Client: What surface does this minibinder cover?

Consultant: A helical face of a Streptomyces nucleic acid-binding protein, where hydrophobic patches lie among positively charged side chains. Every structure and every gain, loss or tie in stability here is computed rather than measured.

Client: These are the sequences.

Target: MAKPYDFPSDLLAGQEELHQVRAELSALLKRLPWSVVPLDGFSDDNGWRKVERPASPGWTEDEQAEVEKLRQREHELAVFVSGHRFWSELAATERVDARMKLKHAHEAPAQDED

Starting binder: QSESERIFKSLLEDLKAAVGKYSKKEVAFYLDIIKDVGFSSSQEKKFKEVFKKNFSDIKEVKKYLQ

Predicted structure:
Amino acid sequence: MAKPYDFPSDLLAGQEELHQVRAELSALLKRLPWSVVPLDGFSDDNGWRKVERPASPGWTEDEQAEVEKLRQREHELAVFVSGHRFWSELAATERVDARMKLKHAHEAPAQDED
Amino acid sequence: QSESERIFKSLLEDLKAAVGKYSKKEVAFYLDIIKDVGFSSSQEKKFKEVFKKNFSDIKEVKKYLQ
Repeated sequence: MAKPYDFPSDLLAGQEELHQVRAELSALLKRLPWSVVPLDGFSDDNGWRKVERPASPGWTEDEQAEVEKLRQREHELAVFVSGHRFWSELAATERVDARMKLKHAHEAPAQDED
Repeated sequence: QSESERIFKSLLEDLKAAVGKYSKKEVAFYLDIIKDVGFSSSQEKKFKEVFKKNFSDIKEVKKYLQ
């Protein structure tokens, strides 16, 4: 009979915000050009091999700043979650399981896991 | 003693205690934590020494050590 861990509310909130920040960062990166720096496109077809690269307009200063802000917040939250004193209160044999359960706590523990 | 150093020591201690006890999935999970937090080169060297000595048969560890 497994007991759920009694995660402190600040730890739960930190993990939740970490998930939100990662989702925002992922969505932002998908909308941005493949290269941060402006690069010309390139195409060279020498008859038996084709080499090409699309142009990239680069990222604006605002786009770079927004990505950096999200990365900074992501790091701060990762440090907060991983370094929470709650983990030191658990036996070593419980810590890995507890950390994994916290990471997945928001993933709809759907009482119908069957 | 900084927050980073406290977390480093805690995770390193957990990883050393894991030798012979943690599954491959559990070791890989700790590797993800280490990557998420980010550590200095000297701290990463110490993690890599433990991984290389004790967990080198794990796919994710082999990739990290490259």

What happens with Tyr22→Asp in the binder?

Consultant: It is predicted to stabilize the complex. The loop tyrosine rests against target Val96, whereas aspartate makes no lasting contact. Elsewhere, binder Asp36 gains a backbone hydrogen bond to target His75. The benefit may be indirect, and this variant becomes the working design.

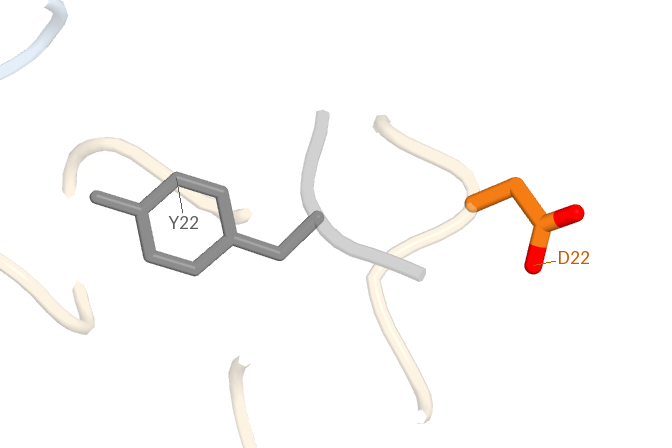
Tyr22→Asp with the old binder overlaid on the new pose, in close-up colours of gray for old, orange for new and blue for target residues, though none is near enough to draw here. Dashes in these pictures mark polar contacts in a single prediction; a bond that most other predictions lack is treated as absent in the text.

Client: And Glu13→Arg, in the first helix?

Consultant: That is predicted to destabilize the complex. Glutamate touches target Ala92 and forms a salt bridge with Arg95. Arginine keeps neither contact, probably because it brings positive charge to a positive neighbour. Binder Tyr30 also loses its hydrogen bond to target Arg99.

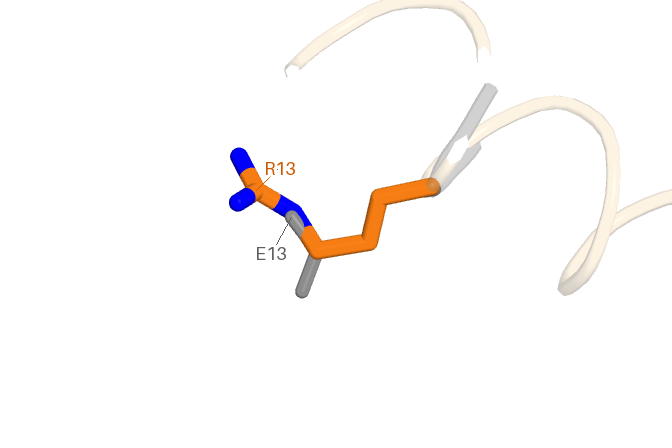
Glu13→Arg with the old binder overlaid, and no target residue near enough to draw.

Client: What about Ile7→Met in the same helix?

Consultant: The substitution is predicted to destabilize the complex. Isoleucine lies against target Gly83, but with methionine the binder's placement becomes uncertain. A flexible, unbranched chain may seat it less well.

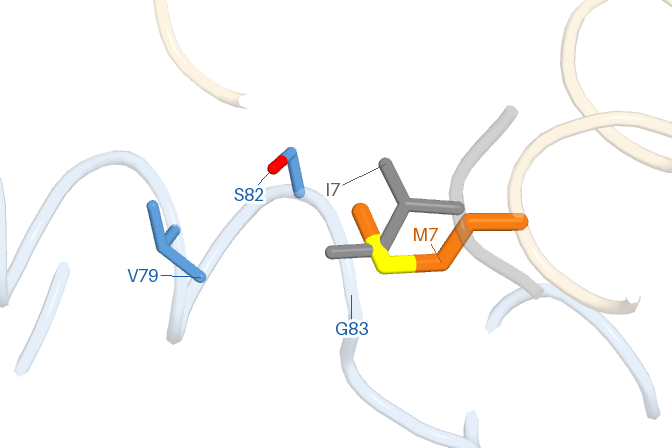
Ile7→Met with target Val79, Ser82 and Gly83.

Client: And Ile7→Leu?

Consultant: Leucine is predicted to stabilize the complex greatly. The contact moves from target Gly83 to Val79 and Ser82, and the binder shifts. Its Ser4 gains a hydrogen bond to target His75, and its Phe29 meets Trp87 and Arg95. Meanwhile binder Ser10 loses its hydrogen bond to Arg99, Glu13 its salt bridge to Arg95, and Asp14 its packing against Arg95. Branching one carbon farther from the backbone seems to allow a better overall fit. Leu7 joins the working design.

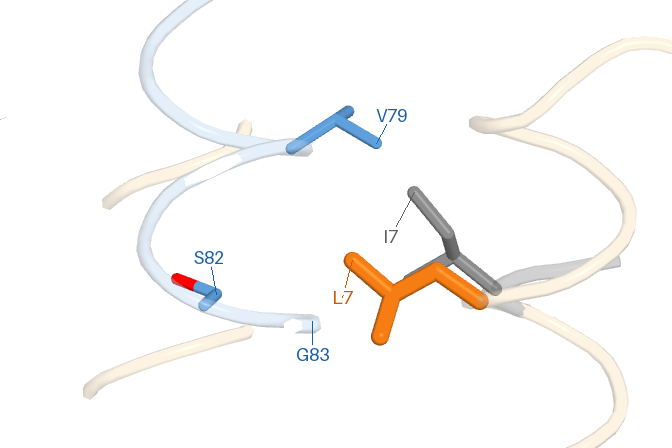
Ile7→Leu with the old binder overlaid, beside target Val79, Ser82 and Gly83.

Client: How does Asp32→Glu fare, in the second helix?

Consultant: It is predicted to destabilize the complex sharply. Aspartate forms salt bridges with target Arg99 and Lys103, while glutamate holds neither. The charge is identical, so the extra carbon probably misplaces the carboxylate.

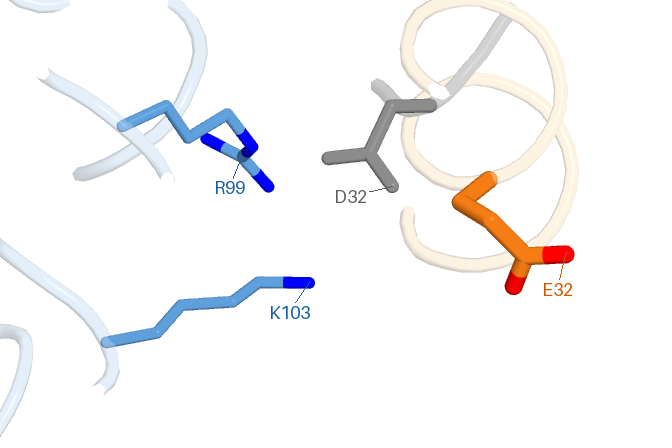
Asp32→Glu with target Arg99 and Lys103.

Client: What does Tyr30→Phe do?

Consultant: Removing that hydroxyl is predicted to destabilize the complex severely. Tyrosine only grazes target Arg95, whereas phenylalanine settles against Val96 in a shifted pose. Binder Glu26 also meets Val96, and Asp14 pairs with Arg95 and Arg99. However, binder Ser4 loses its hydrogen bond to His75, and Phe29 leaves Trp87 and Arg95. Those losses apparently outweigh the gains.

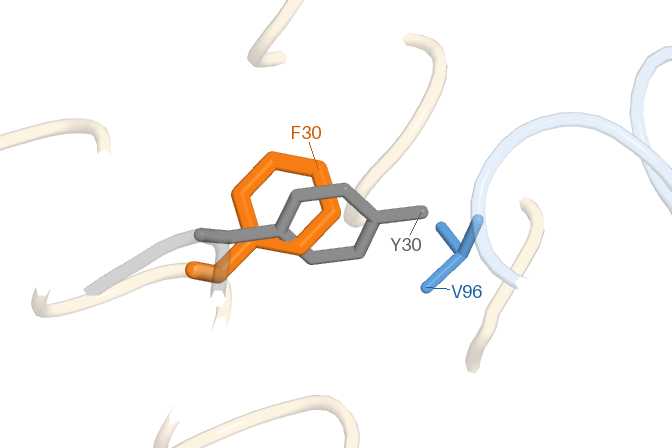
Tyr30→Phe with the old binder overlaid, beside target Val96.

Client: And Glu26→Gln?

Consultant: A large loss: it is predicted to destabilize the complex. Glutamate sits against target Ala92, and the glutamine variant cannot be placed reliably. Their shapes are similar, so negative charge near target Arg95 may matter, although the contact alone doesn't establish that.

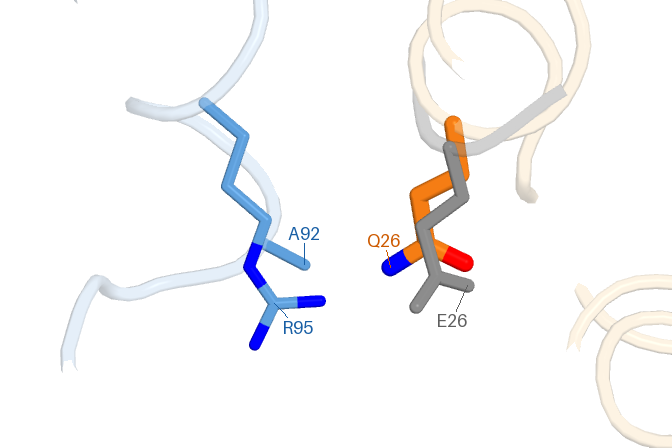
Glu26→Gln overlaid on the earlier pose, with target Ala92 and Arg95.

Client: What about its neighbour, Lys25→Ala?

Consultant: Alanine is predicted to stabilize the complex. Lysine merely brushes target Thr93 and Val96, while alanine nestles against Ala92 and Thr93. A small, uncharged, helix-friendly residue plausibly suits this close approach. The working design now carries Asp22, Leu7 and Ala25.

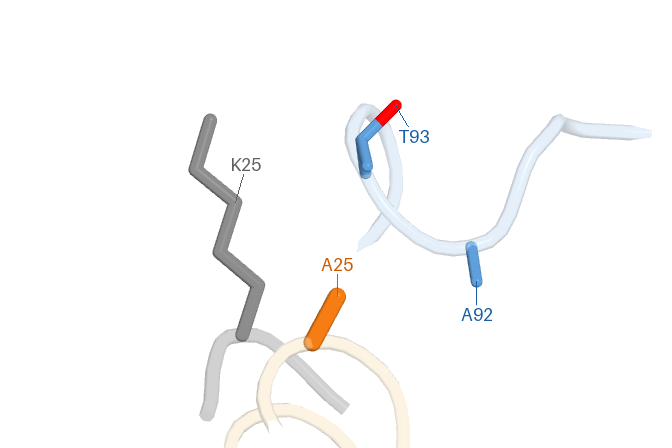
Lys25→Ala with target Ala92 and Thr93.

Client: And Ala28→Leu, one turn along?

Consultant: Predicted stability is essentially unchanged. Both side chains only skim target Val96. Binder Glu26 gains a salt bridge to target Arg95 without a net benefit, so Ala28 stays.

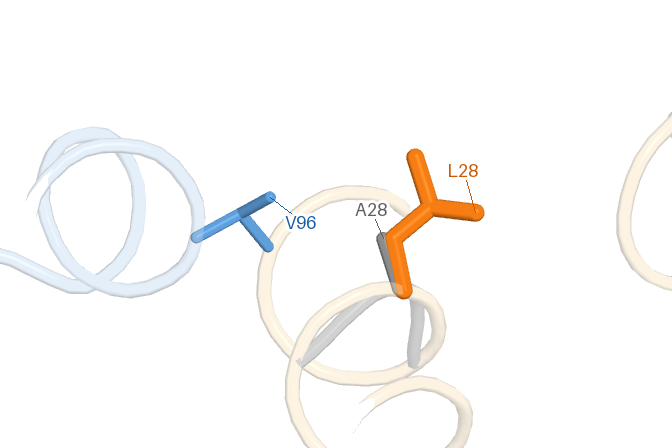
Ala28→Leu with target Val96.

Client: What about Ser42→Glu, in the third helix?

Consultant: It is predicted to leave the complex about as stable. Neither residue engages the target consistently, so the added charge seems to find no partner. Ser42 stays.

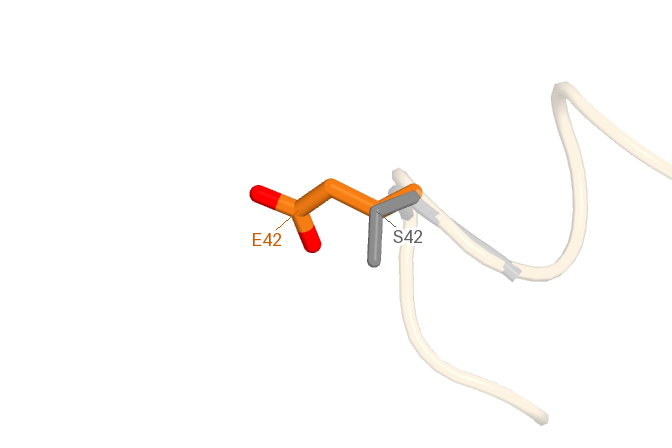
Ser42→Glu, with no target residue near enough to draw.

Client: How does Phe29→Tyr turn out?

Consultant: The added hydroxyl is predicted to destabilize the complex strongly. Phenylalanine lies against target Trp87, Arg95 and Arg99. Tyrosine keeps the arginines but trades Trp87 for Val96, and binder Ala25 loses Thr93. A polar ring tip may fit poorly beside the tryptophan.

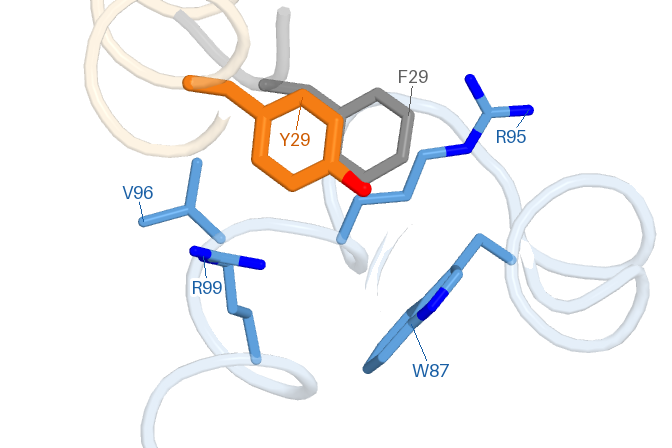
Phe29→Tyr with target Trp87, Arg95, Val96 and Arg99.

Client: And Leu7→Arg?

Consultant: Arginine is predicted to destabilize the complex substantially. It retains leucine's contact with target Val79 but not Ser82, and binder Ser4 and Val37 both lose contacts with target His75. Together with methionine and isoleucine, this suggests the site prefers leucine's particular nonpolar shape.

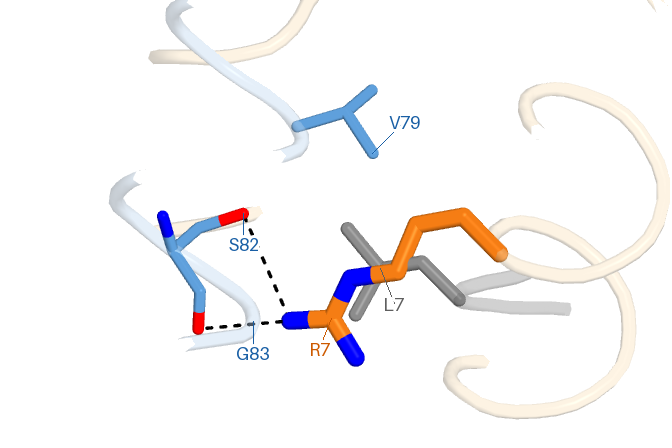
Leu7→Arg with target Val79, Ser82 and Gly83.

Client: What happens with Asp36→Leu, late in the second helix?

Consultant: That is predicted to destabilize the complex markedly. Aspartate forms salt bridges with target Arg22 and Arg99, plus a backbone hydrogen bond with Arg22. Leucine instead touches Glu74 and Ala78 and makes a backbone hydrogen bond to His75. The pose moves, separating binder Ser4 from His75 and Ala25 from Thr93. Nonpolar contact seems a poor replacement for an acid between two arginines.

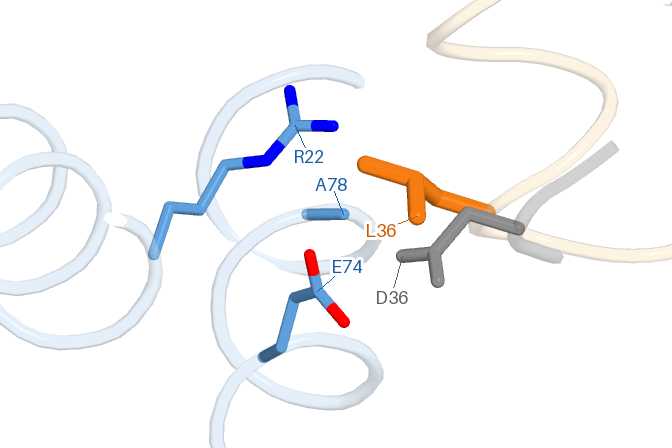
Asp36→Leu with the old binder overlaid, beside target Arg22, Glu74 and Ala78.

Client: And Ile33→Trp?

Consultant: It is predicted to destabilize the complex by a wide margin. Tryptophan keeps isoleucine's contacts with target Ser82 and Arg99 and adds Val81 and Trp87, but binder Ala25 loses Thr93. The bulky ring may disturb the seating of the helix.

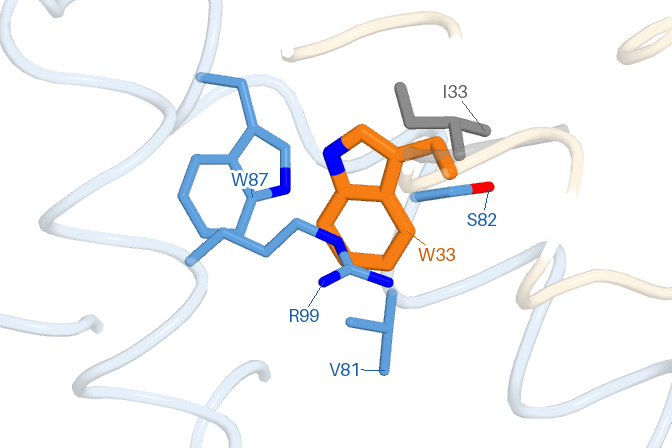
Ile33→Trp with target Val81, Ser82, Trp87 and Arg99.

Client: What about Ile33→Tyr?

Consultant: Tyrosine too is predicted to destabilize the complex greatly. No dependable arrangement emerges to replace isoleucine's fit against target Ser82 and Arg99. Both results suggest limited room for an aromatic ring.

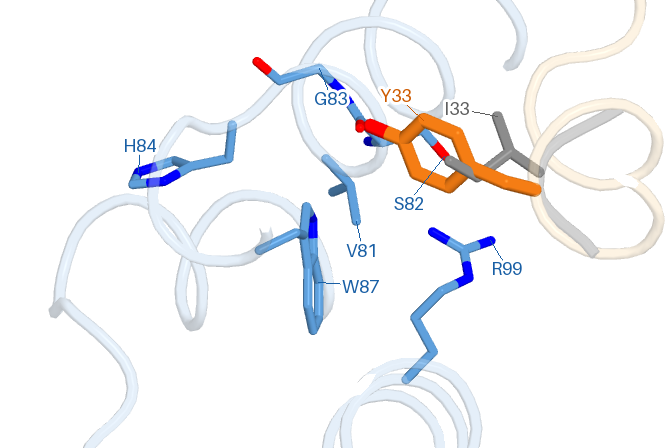
Ile33→Tyr overlaid on the earlier pose, with target Val81, Ser82, Gly83, His84, Trp87 and Arg99.

Client: And Glu26→Trp?

Consultant: This variant is predicted to destabilize the complex heavily. Glutamate's contact with target Ala92 gives way to tryptophan's with Val96 and Met100. The binder shifts, and its Asp14 pairs with Arg95 and Arg99, but its Ser4 leaves His75 and Ala25 leaves Thr93. As with glutamine, losing the acid may contribute, here compounded by bulk.

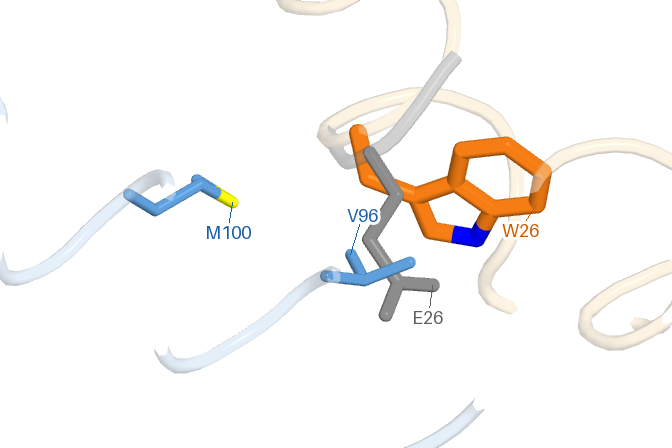
Glu26→Trp with the old binder overlaid, beside target Val96 and Met100.

Client: How does Asp32→Ser fare?

Consultant: Serine is predicted to destabilize the complex considerably. It hydrogen-bonds with target Arg99, but aspartate's salt bridges to Arg99 and Lys103 vanish, as does binder Val37's backbone hydrogen bond to His75. Taken with glutamate, this implies that both charge and reach matter.

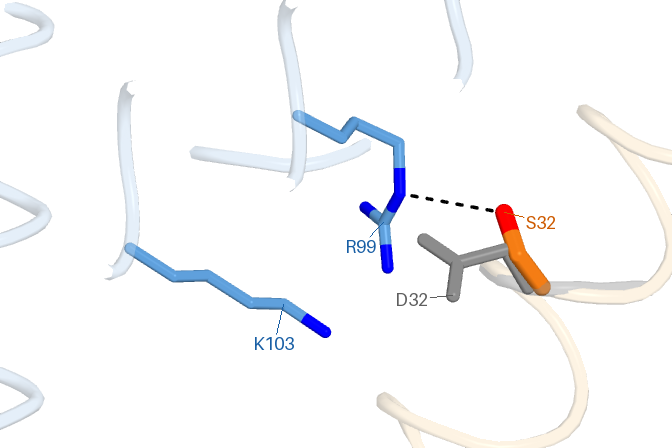
Asp32→Ser with target Arg99 and Lys103.

Client: Which design comes out best overall?

Consultant: The one with Ile7→Leu + Tyr22→Asp + Lys25→Ala. It is predicted to form a far more stable complex than the starting binder, with a confidently modelled interface.

Final binder: QSESERLFKSLLEDLKAAVGKDSKAEVAFYLDIIKDVGFSSSQEKKFKEVFKKNFSDIKEVKKYLQ

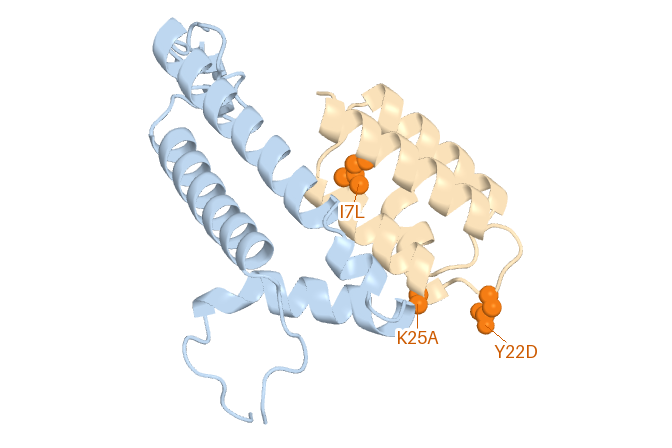
The final complex, with the target pale blue, the binder pale orange and the side chains that differ from the start as orange spheres.

Client: So what does this target want from a binder?

Consultant: The predictions favor closely fitted nonpolar residues: binder Leu7 against target Val79 and Ser82, Phe29 against Trp87, Arg95 and Arg99, Ile33 against Ser82 and Arg99, and small Ala25 against Ala92 and Thr93. They favor short acids facing the positive groups, with binder Asp32 at target Arg99 and Lys103, and Asp36 at Arg22 and Arg99. Binder Ser4 and the Val37 backbone hydrogen-bond to target His75. Glu26 and Tyr30 are worth keeping despite their modest contacts, as is Asp22 in the loop.

The modelled outcomes argue against arginine at binder position 7 or, in the earlier pose, 13, and against bulky rings at 26 or 33, a hydroxyl on Phe29, removing the interface acids or lengthening Asp32. Even conservative substitutions can matter greatly here, and extra local contact tends not to pay when it costs the binder its hold on target His75, Trp87 or Thr93.